Antibody recognition of membrane-anchored ubiquitin-fold protein 6

The target was membrane-anchored ubiquitin-fold protein 6 from Arabidopsis thaliana: MAGEEDWIELKFRLADGTDIGPSKYNQSMTVSSLKEKLISQWPKDKENTPKTVNDMKLINAGKILENNRTLAESRLPVCELPGMIITMHIVLRLPTLDKKSEKLQNDPPMKNRCVC

The starting antibody Fv had a heavy chain (HC) and a light chain (LC), each numbered sequentially: VH: EVQLVESGGGLVQPGGSLRLSCAASGFDLSNYDMNWVRQAPGKGLEWVGEIYESDDSITTHYAESVKGRFTISRDDSKNSLYLQMNSLKTEDTAVYYCARIDNFVASFFLEELNEDPWGQGTTVTVSS VL: DIVMTQTPLSLSVTPGQPASISCKSSQSLYYYVPVTALNWVLQKPGQSPQRLIYEASHRASGVPDRFSGSGSGTDFTLKISRVEAEDVGVYYCMQTFSLPTFGQGTKLEIK

Modelled complex:
């Protein structure tokens, strides 16, 4: 079993004032993997469900956590006491279909988009 | 400090092309919805288009007045946003701003997300 | 397109007095509780635009508390409780419910 030192307990606060968790997560986990896990376990009673990691920002101490960093690398407050919970804020993109119908009918053809 | 700086404006004839650049600093622009907004001389603000990443792909949208003629792109390695303008018309004459107009639900406690910077603008003049 | 209509288009105010600007949208900007996709933007003379209010009523970072936004659905108001000389400029409402559109702008001047 993993040692207690590798795990941190996180609670996630939504804009509507409700919380997800608390739950324990391994510090070696990347922020993108944490977001994927949150999306896969998203509460079914919420109307705005994120679809990809880019629809979600995780914030701690006023800073946005970067997708490619681990939780350990994100400089979260080290919690050495059992039961200490770190609170993050979740900020979601408004739904993509989404901007609710008044979007232009057609995006440019894919060959006209340069993403290089 | 977050900052946006546009460049590439100038004088061009109708039917010509021009490419605007917007350099971002103090934030990773790939994490945000980025926009171009323009202002014709003596007129109000007009949205031109947006670019963001969703569902592992780049999404763009354009105002009807520029659709098919303008293309927004970005280069994440240079933290830069671009506007390619083709088939320019005299009514495209304006100051062009890049702006971070994020479409995320705000959190009460996030000052970083409360800052949506606009650049200083770059002037495009389309005339014979 | 969602049409944003501002009134008045020009406003002349004695320093220290209140000011009020109305913005009406051609359709509801109500996404779901608590989200309303309405912003207020100020362009001071010779400057680029800056955001004042987001989600109808929340002040952007660094915006003085004399600025307040209210409203829901289709009717929105920006209020300045005590106008100061630095408040001169053009105020725009902007919706982000769909493809962004701006109101015509309201020019605020000091009497």
């Amino acid at each position: 079993m993993a040692g207690e030192e590798d795990w941190i307990e996180l609670k996630f606060r939504l804009a509507d004032g409700t919380d997800i968790g608390p739950s324990k997560y391994n510090q070696s986990m990347t922020v993108s993997s944490l977001k994927e896990k949150l999306i896969s376990q998203w509460p079914k009673d919420k109307e705005n469900t994120p679809k990809t990691v880019n629809d979600m920002k995780l914030i701690n101490a006023g800073k946005i956590l970067e997708n490619n960093r681990t939780l350990a690398e994100s400089r979260l407050p080290v919690c050495e006491l059992p039961g200490m919970i770190i609170t993050m804020h979740i900020v979601l993109r408004l739904p993509t279909l989404d901007k609710k119908s008044e979007k232009l009918q057609n995006d440019p053809p894919m060959k006209n988009r340069c993403v290089c | 400090e977050v900052q946006l700086v546009e460049s590439g404006g100038g004088l061009v004839q109708p039917g010509g092309s021009l490419r605007l650049s917007c350099a971002a600093s103090g934030f990773d622009l790939s994490n945000y919805d980025m926009n171009w907004v323009r202002q014709a001389p003596g007129k109000g603000l007009e949205w031109v288009g947006e670019i963001y990443e969703s569902d592992d792909s780049i999404t763009t949208h354009y105002a009807e007045s520029v659709k098919g003629r303008f293309t927004i792109s970005r280069d994440d390695s240079k933290n830069s946003l671009y506007l390619q303008m083709n088939s320019l018309k005299t009514e495209d004459t304006a100051v062009y701003y890049c702006a971070r107009i994020d479409n995320f639900v705000a959190s009460f406690f996030l000052e970083e997300l409360n800052e949506d910077p606009w650049g200083q603008g770059t002037t495009v003049t389309v005339s014979s | 397109d969602i049409v944003m209509t501002q009134t008045p288009l020009s406003l002349s105010v004695t320093p220290g007095q209140p000011a009020s600007i109305s913005c009406k949208s051609s359709q509801s900007l109500y996404y779901y509780v608590p989200v309303t996709a309405l912003n207020w933007v100020l362009q001071k003379p010779g400057q680029s635009p800056q955001r004042l209010i987001y989600e109808a009523s929340h002040r952007a970072s660094g915006v003085p508390d004399r600025f307040s936004g209210s409203g829901s659905g289709t009717d929105f108001t920006l209020k300045i409780s005590r106008v100061e000389a630095e408040d001169v400029g053009v105020y725009y409402c902007m919706q982000t419910f769909s493809l962004p559109t701006f109101g015509q702008g309201t020019k605020l001047e000091i009497k």

Every structure and binding outcome described here came from computation rather than experiment.

HC F104E was predicted to weaken binding relative to the starting design, the first parent. HC Phe104, in CDR-H3, had rested against target Asp55, Lys57, Val91, Leu92 and Arg93, and with glutamate no reliable complex could be modelled. Although lysine and arginine might seem to invite an acid, their long hydrocarbon stems can join valine and leucine in a nonpolar surface, which probably suited the ring better.

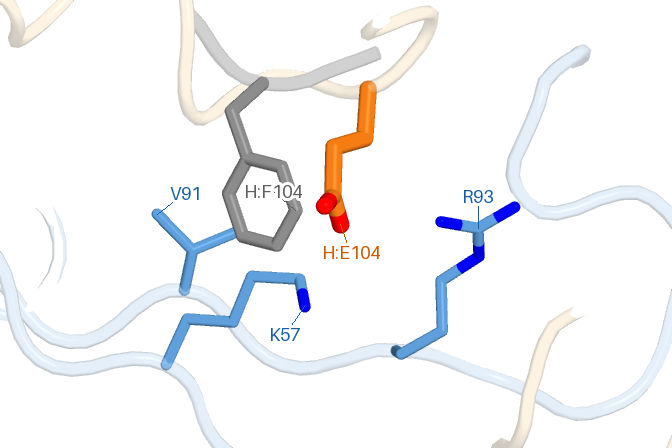
HC F104E near target Lys57, Val91 and Arg93, with the old binder overlaid on the new pose (old side chain gray, new orange, target blue). Dashes in these pictures mark polar contacts in a single prediction; the text follows the consensus of the predictions, so the two can differ.

The HC F104N variant showed poorer predicted binding. Asparagine carries no charge, yet it too left the antibody without a dependable pose. The earlier loss was therefore unlikely to reflect charge alone, since a small neutral amide apparently could not replace the phenyl ring either.

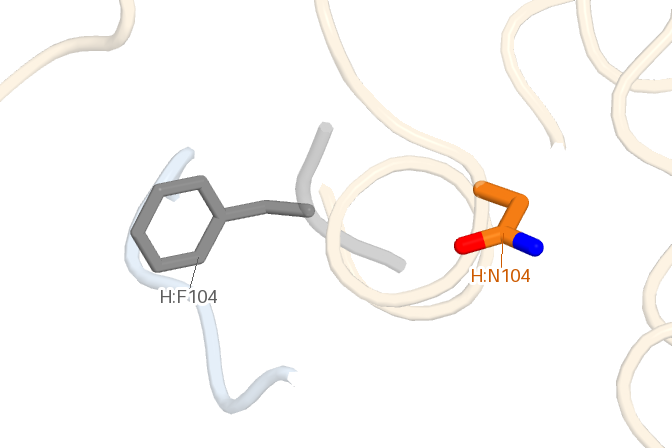
HC F104N, with the old binder overlaid on the new pose and no target residue near enough to draw.

There was reason to expect that LC Y32S made binding neither stronger nor weaker. LC Tyr32, in CDR-L1, had touched and hydrogen-bonded to target Asn48, whereas serine found no lasting partner. The antibody shifted, losing contacts with target Ile59, His89 and Pro95 but gaining a salt bridge from HC Glu50 to target Lys100 and hydrogen bonds to target Asp98 and the Lys100 backbone. These changes may have cancelled out, and the parent was retained.

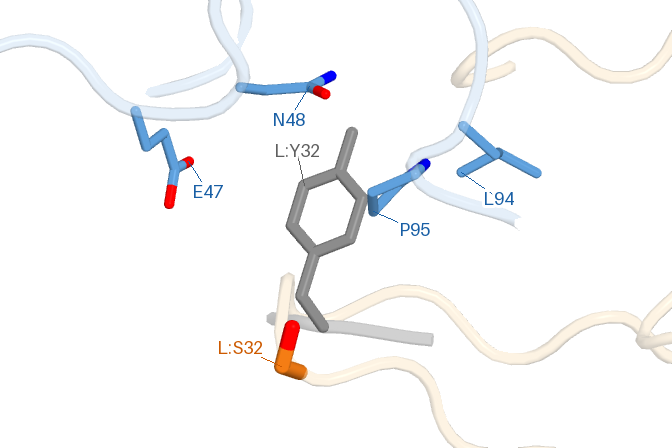
LC Y32S beside target Glu47, Asn48, Leu94 and Pro95.

The HC F104I variant's affinity was estimated to be lower than that of the parent. Isoleucine preserved the hydrophobic character of the position, but no convincing complex emerged. The patch between target Lys57 and Arg93 seemed to need the reach and flat face of an aromatic ring, which a branched aliphatic group lacks.

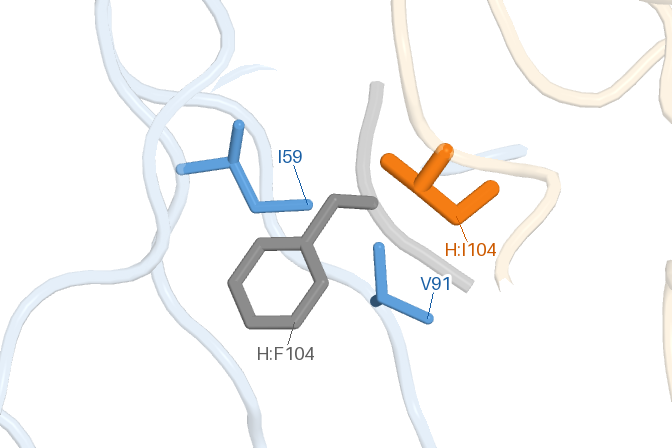
HC F104I near target Ile59 and Val91, with the old binder superimposed on the new pose.

According to the structural model, LC Y31S decreased binding. LC Tyr31, in CDR-L1, had lain against target Leu94, Pro95 and Lys99, and the serine mutant could not be placed with confidence. A short polar side chain presumably covered too little of the leucine and proline. The starting design remained the parent.

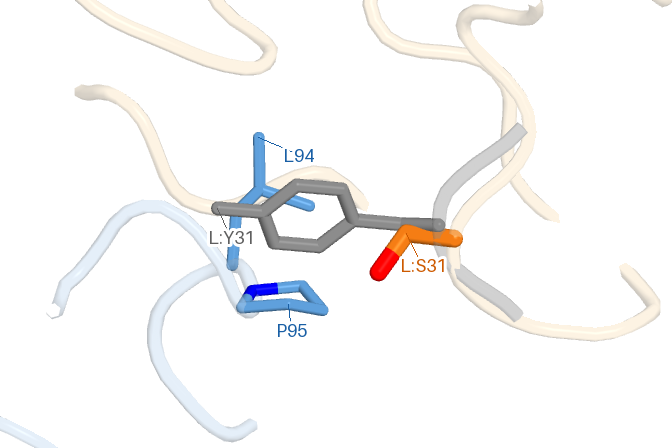
LC Y31S near target Leu94 and Pro95, with the old binder overlaid on the new pose.

It seemed that HC E53D + D56G + A106Y, when placed in the parent, was favorable to predicted binding. In CDR-H3, HC Ala106 had made no steady contact, whereas tyrosine reached the hydrophobic strand residues Ile59 and Val91 of the target. In CDR-H2, HC Asp53 hydrogen-bonded to target Asn54, replacing the glutamate's backbone hydrogen bond with target Arg93. HC Gly56 grazed target Thr52, where the aspartate had had no regular partner.

The pose also moved, giving HC Asn31 and HC Tyr32 hydrogen bonds to target Asn67 and Glu66, respectively, at the expense of contacts with target Ile64 and Thr52. The new tyrosine packing was a plausible source of the gain, but no mutation was tested alone. All three were carried forward in the new parent.

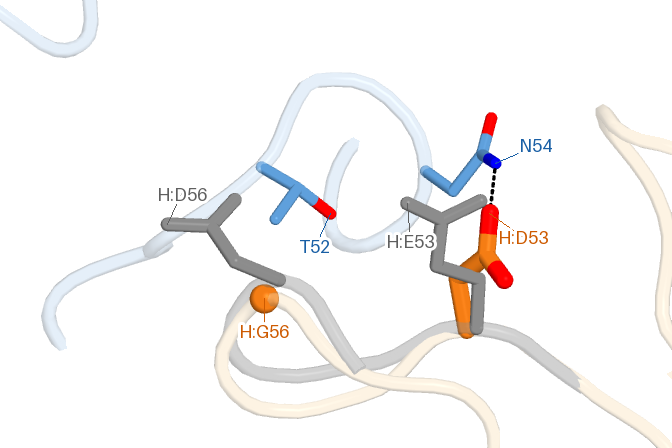
HC E53D + D56G near target Thr52 and Asn54, with the old binder overlaid on the new pose.

HC D55Y + LC Y31H probably weakened predicted binding. HC Asp55, in CDR-H2, had only brushed target Lys51, while tyrosine lay against target Glu36 and Val53. LC His31 contacted target Leu94 where the tyrosine had contacted Pro95. In the shifted pose HC Ser54 gained a hydrogen bond to target Thr52, but HC Asn103 lost its packing against target Leu94. The contacts did not single out either mutation, and neither was kept.

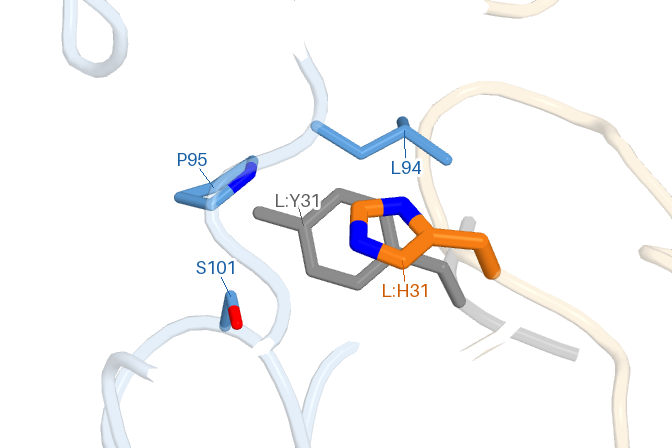
LC Y31H near target Leu94, Pro95 and Ser101, with the old binder superimposed on the new pose.

The HC N103Y + F104W variant showed essentially unchanged binding in the model. HC Trp104 covered the same target residues as phenylalanine, consistent with a preference for an aromatic ring. HC Tyr103 preserved the main-chain hydrogen bond to target Leu94, although its packing moved from that residue to target Thr96. Elsewhere, a shift traded hydrogen bonds with target Glu66 and Asn67 for others with Arg93 and Asp98. The pair was not adopted.

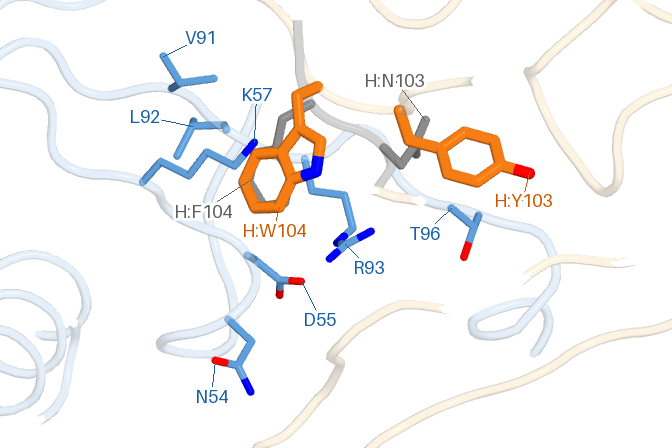
HC N103Y + F104W among target Asn54, Asp55, Lys57, Val91, Leu92, Arg93 and Thr96.

There was reason to expect that HC N31L + F104W made binding weaker, though with some doubt. In CDR-H1, HC Leu31 gave up the asparagine's hydrogen bond to target Asn67 for packing against target Ile64 and a backbone hydrogen bond with target Lys57. Tryptophan again kept the phenylalanine's partners. As the pose shifted, however, HC Asn103 lost its packing on target Leu94 and HC Tyr106 left target Ile59, which may have outweighed the new contacts. The parent stood.

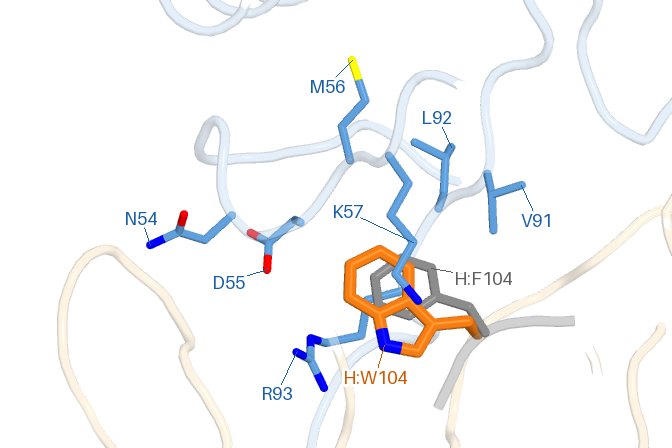
HC F104W among target Asn54, Asp55, Met56, Lys57, Val91, Leu92 and Arg93.

The HC Y52D + F104W variant's affinity was estimated to be lower than the parent's. HC Tyr52, in CDR-H2, had made only glancing contact with target Arg93 and Lys99, yet the mutant yielded no trustworthy pose. Because tryptophan had been accommodated in other combinations, suspicion fell on replacing the tyrosine with an acid in an already acidic loop, although that mutation was not isolated.

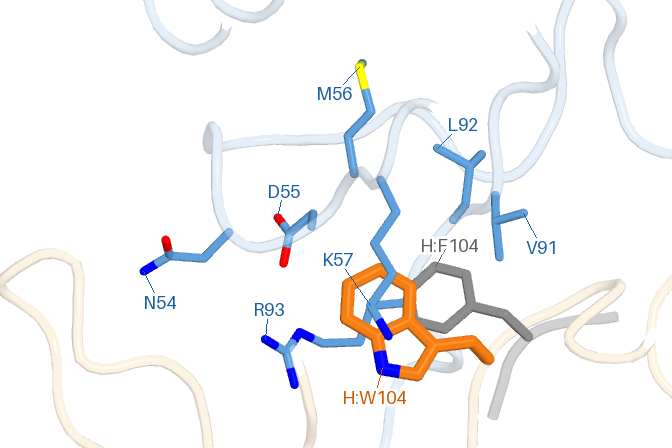
HC F104W shown with target Asn54 through Lys57 and Val91 through Arg93.

According to the structural model, HC N103W greatly decreased binding. HC Asn103 had packed against target Leu94 and paired with its backbone, and no credible complex was found with tryptophan. Tyrosine had been tolerated here alongside HC F104W, so a ring as such was not excluded. The larger indole may have been unable to fit while the two backbones stayed paired.

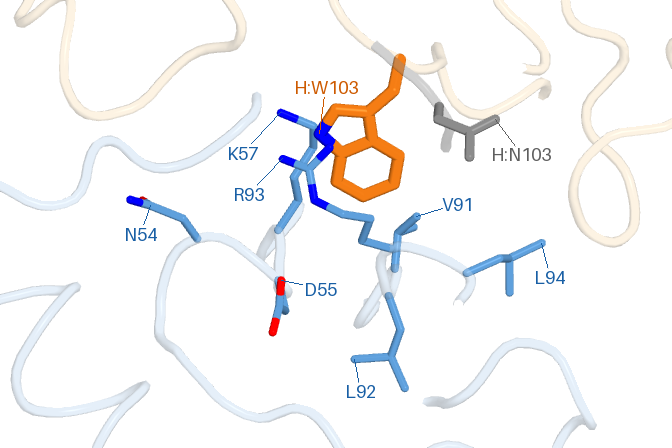
HC N103W with target Asn54, Asp55, Lys57 and Val91 through Leu94.

Placed in the parent, HC N31L + LC F97L seemed favorable to predicted binding. HC Leu31 again exchanged the contact with target Asn67 for nonpolar packing on target Ile64 and a backbone hydrogen bond with target Lys57. In CDR-L3, LC Phe97 had lacked a steady partner, whereas LC Leu97 packed against the target's own Leu97 and formed a main-chain hydrogen bond with it.

The accompanying shift moved HC Tyr32 from target Glu66 to Ile64 and cost some packing on target Met56 and Ile59. Since HC N31L had brought no gain when paired with HC F104W, the new light-chain contact was an attractive explanation, but an unproven one. This double mutant became the parent.

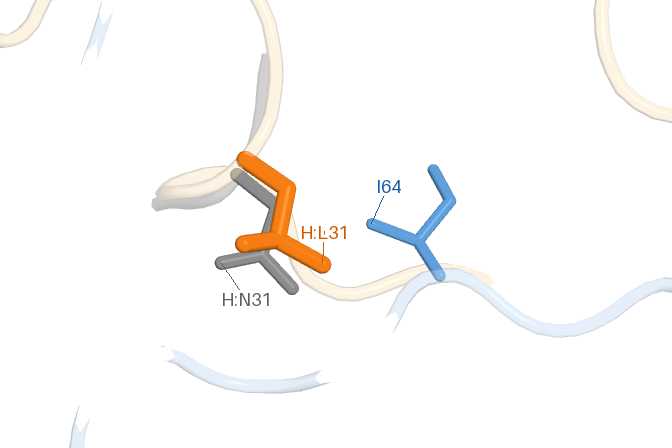
HC N31L beside target Ile64, with the old binder overlaid on the new pose.

HC N103D + HC F104L + LC Y31M was predicted to weaken binding severely. The original residues had together covered the target from Val91 to Pro95, and their replacement left no well-defined complex. Loss of the aromatic ring at HC position 104 echoed the isoleucine mutant, though the new acid and the methionine could also have contributed.

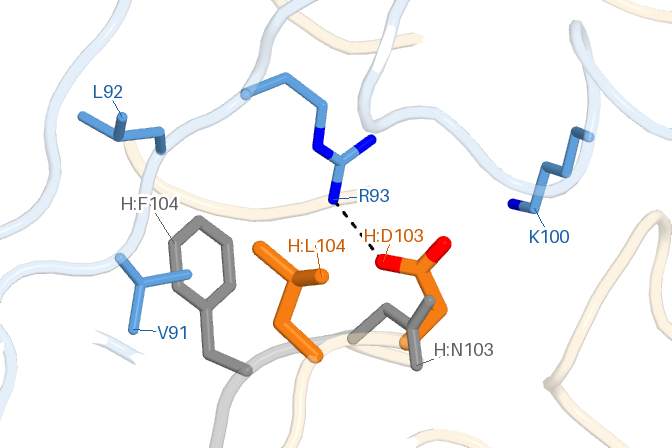
HC N103D + F104L near target Val91, Leu92, Arg93 and Lys100, with the old binder overlaid on the new pose.

The LC Y31V variant showed better predicted binding and became the parent. Valine lay against target Leu94 and Pro95 just as tyrosine had, so the partners alone did not explain the gain. Taken with the earlier loss on mutation to serine, the result suggested that this site valued nonpolar surface, and that a compact side chain supplied it more comfortably than a phenol.

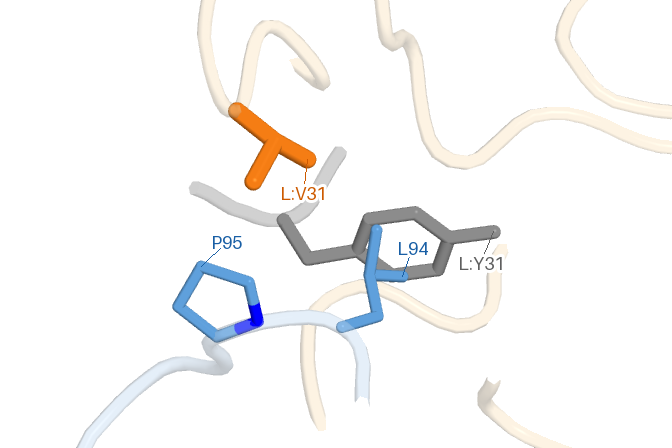
LC Y31V against target Leu94 and Pro95.

There was reason to expect that HC D55E made binding slightly stronger. Glutamate kept the charge of aspartate and its contact with target Thr52, while HC His61 lost a contact with target Lys100. The extra methylene may have eased the fit, but the contacts offered no clear cause. The mutation was carried forward.

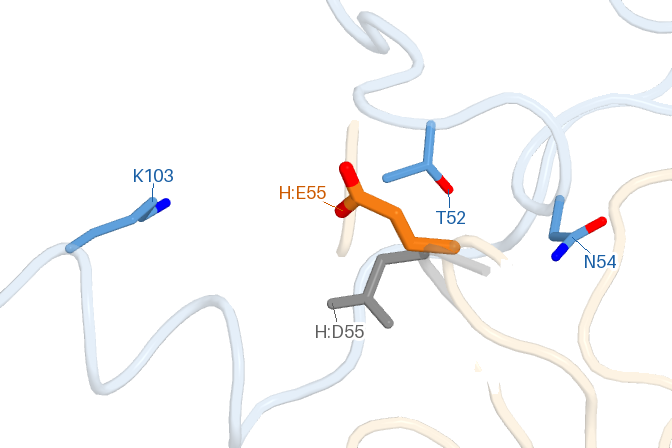
HC D55E near target Thr52, Asn54 and Lys103.

The affinity of the HC F104D + LC L99V variant was estimated to be far below the parent's. LC Leu99, in CDR-L3, had made no persistent contact, whereas HC Phe104 had spanned target Asp55 to Lys57 and Val91 to Arg93. The mutant could not be positioned reliably. Given the glutamate and asparagine results, the aspartate was the likelier cause, although an indirect effect of the valine remained possible.

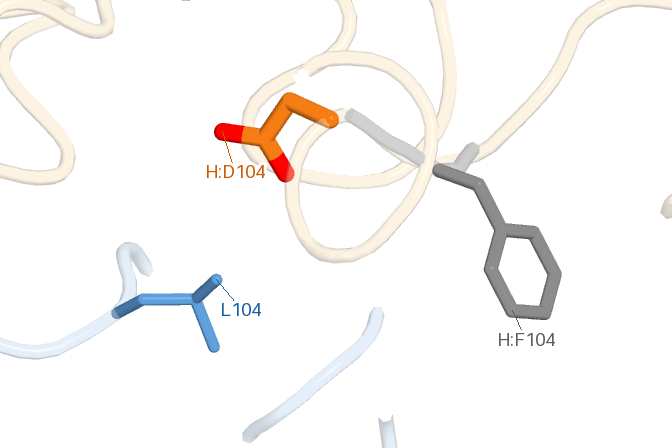
HC F104D near target Leu104, with the old binder superimposed on the new pose.

According to the structural model, HC N103E + HC F104P + LC V31S sharply decreased binding. No dependable pose remained to show what became of the parent's contacts along target Val91 to Pro95. Proline removed the aromatic ring and may have distorted the loop that paired with the target backbone, while glutamate and serine added charge and polarity near target Leu94. Their effects could not be separated.

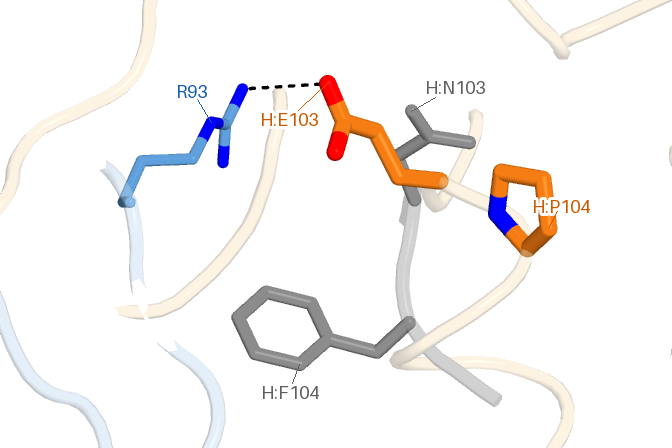
HC N103E + F104P near target Arg93, with the old binder overlaid on the new pose.

The best design combined HC N31L + E53D + D55E + D56G + A106Y with LC Y31V + F97L, and was predicted to bind far better than the starting antibody: VH: EVQLVESGGGLVQPGGSLRLSCAASGFDLSLYDMNWVRQAPGKGLEWVGEIYDSEGSITTHYAESVKGRFTISRDDSKNSLYLQMNSLKTEDTAVYYCARIDNFVYSFFLEELNEDPWGQGTTVTVSS VL: DIVMTQTPLSLSVTPGQPASISCKSSQSLYVYVPVTALNWVLQKPGQSPQRLIYEASHRASGVPDRFSGSGSGTDFTLKISRVEAEDVGVYYCMQTLSLPTFGQGTKLEIK

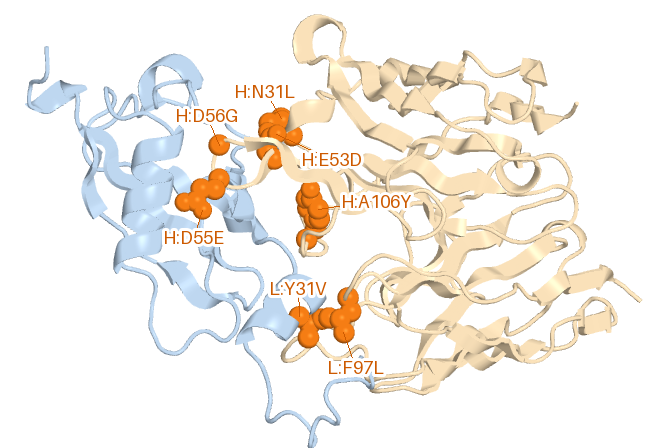
The whole final complex, with the target pale blue, the binder pale orange and side chains that differ from the start as orange spheres.

The predictions favored a binder that laid CDR-H3 along target Leu92 to Leu94, with main-chain hydrogen bonds from HC Asn103 and HC Val105. Between them, HC position 104 needed an aromatic ring to cover the patch around target Lys57, Val91 and Arg93. Phenylalanine served well, and tryptophan could fit but showed no advantage in the combinations tried. Salt bridges from HC Asp33 to target Arg93 and from HC Asp102 to target Lys57 flanked the ring, though neither was tested by mutation.

Around this core, the predictions favored nonpolar packing, with a compact valine at LC position 31 against target Leu94 and Pro95. HC Leu31 on target Ile64, HC Tyr106 on target Val91 and LC Leu97 on target Leu97 followed the same pattern, although their support came only from combined mutations. Glutamate was slightly preferred to aspartate at HC position 55. The changes to avoid were acidic, small polar or aliphatic residues at HC position 104, tryptophan at HC position 103, serine at LC position 31 and, less certainly, aspartate at HC position 52.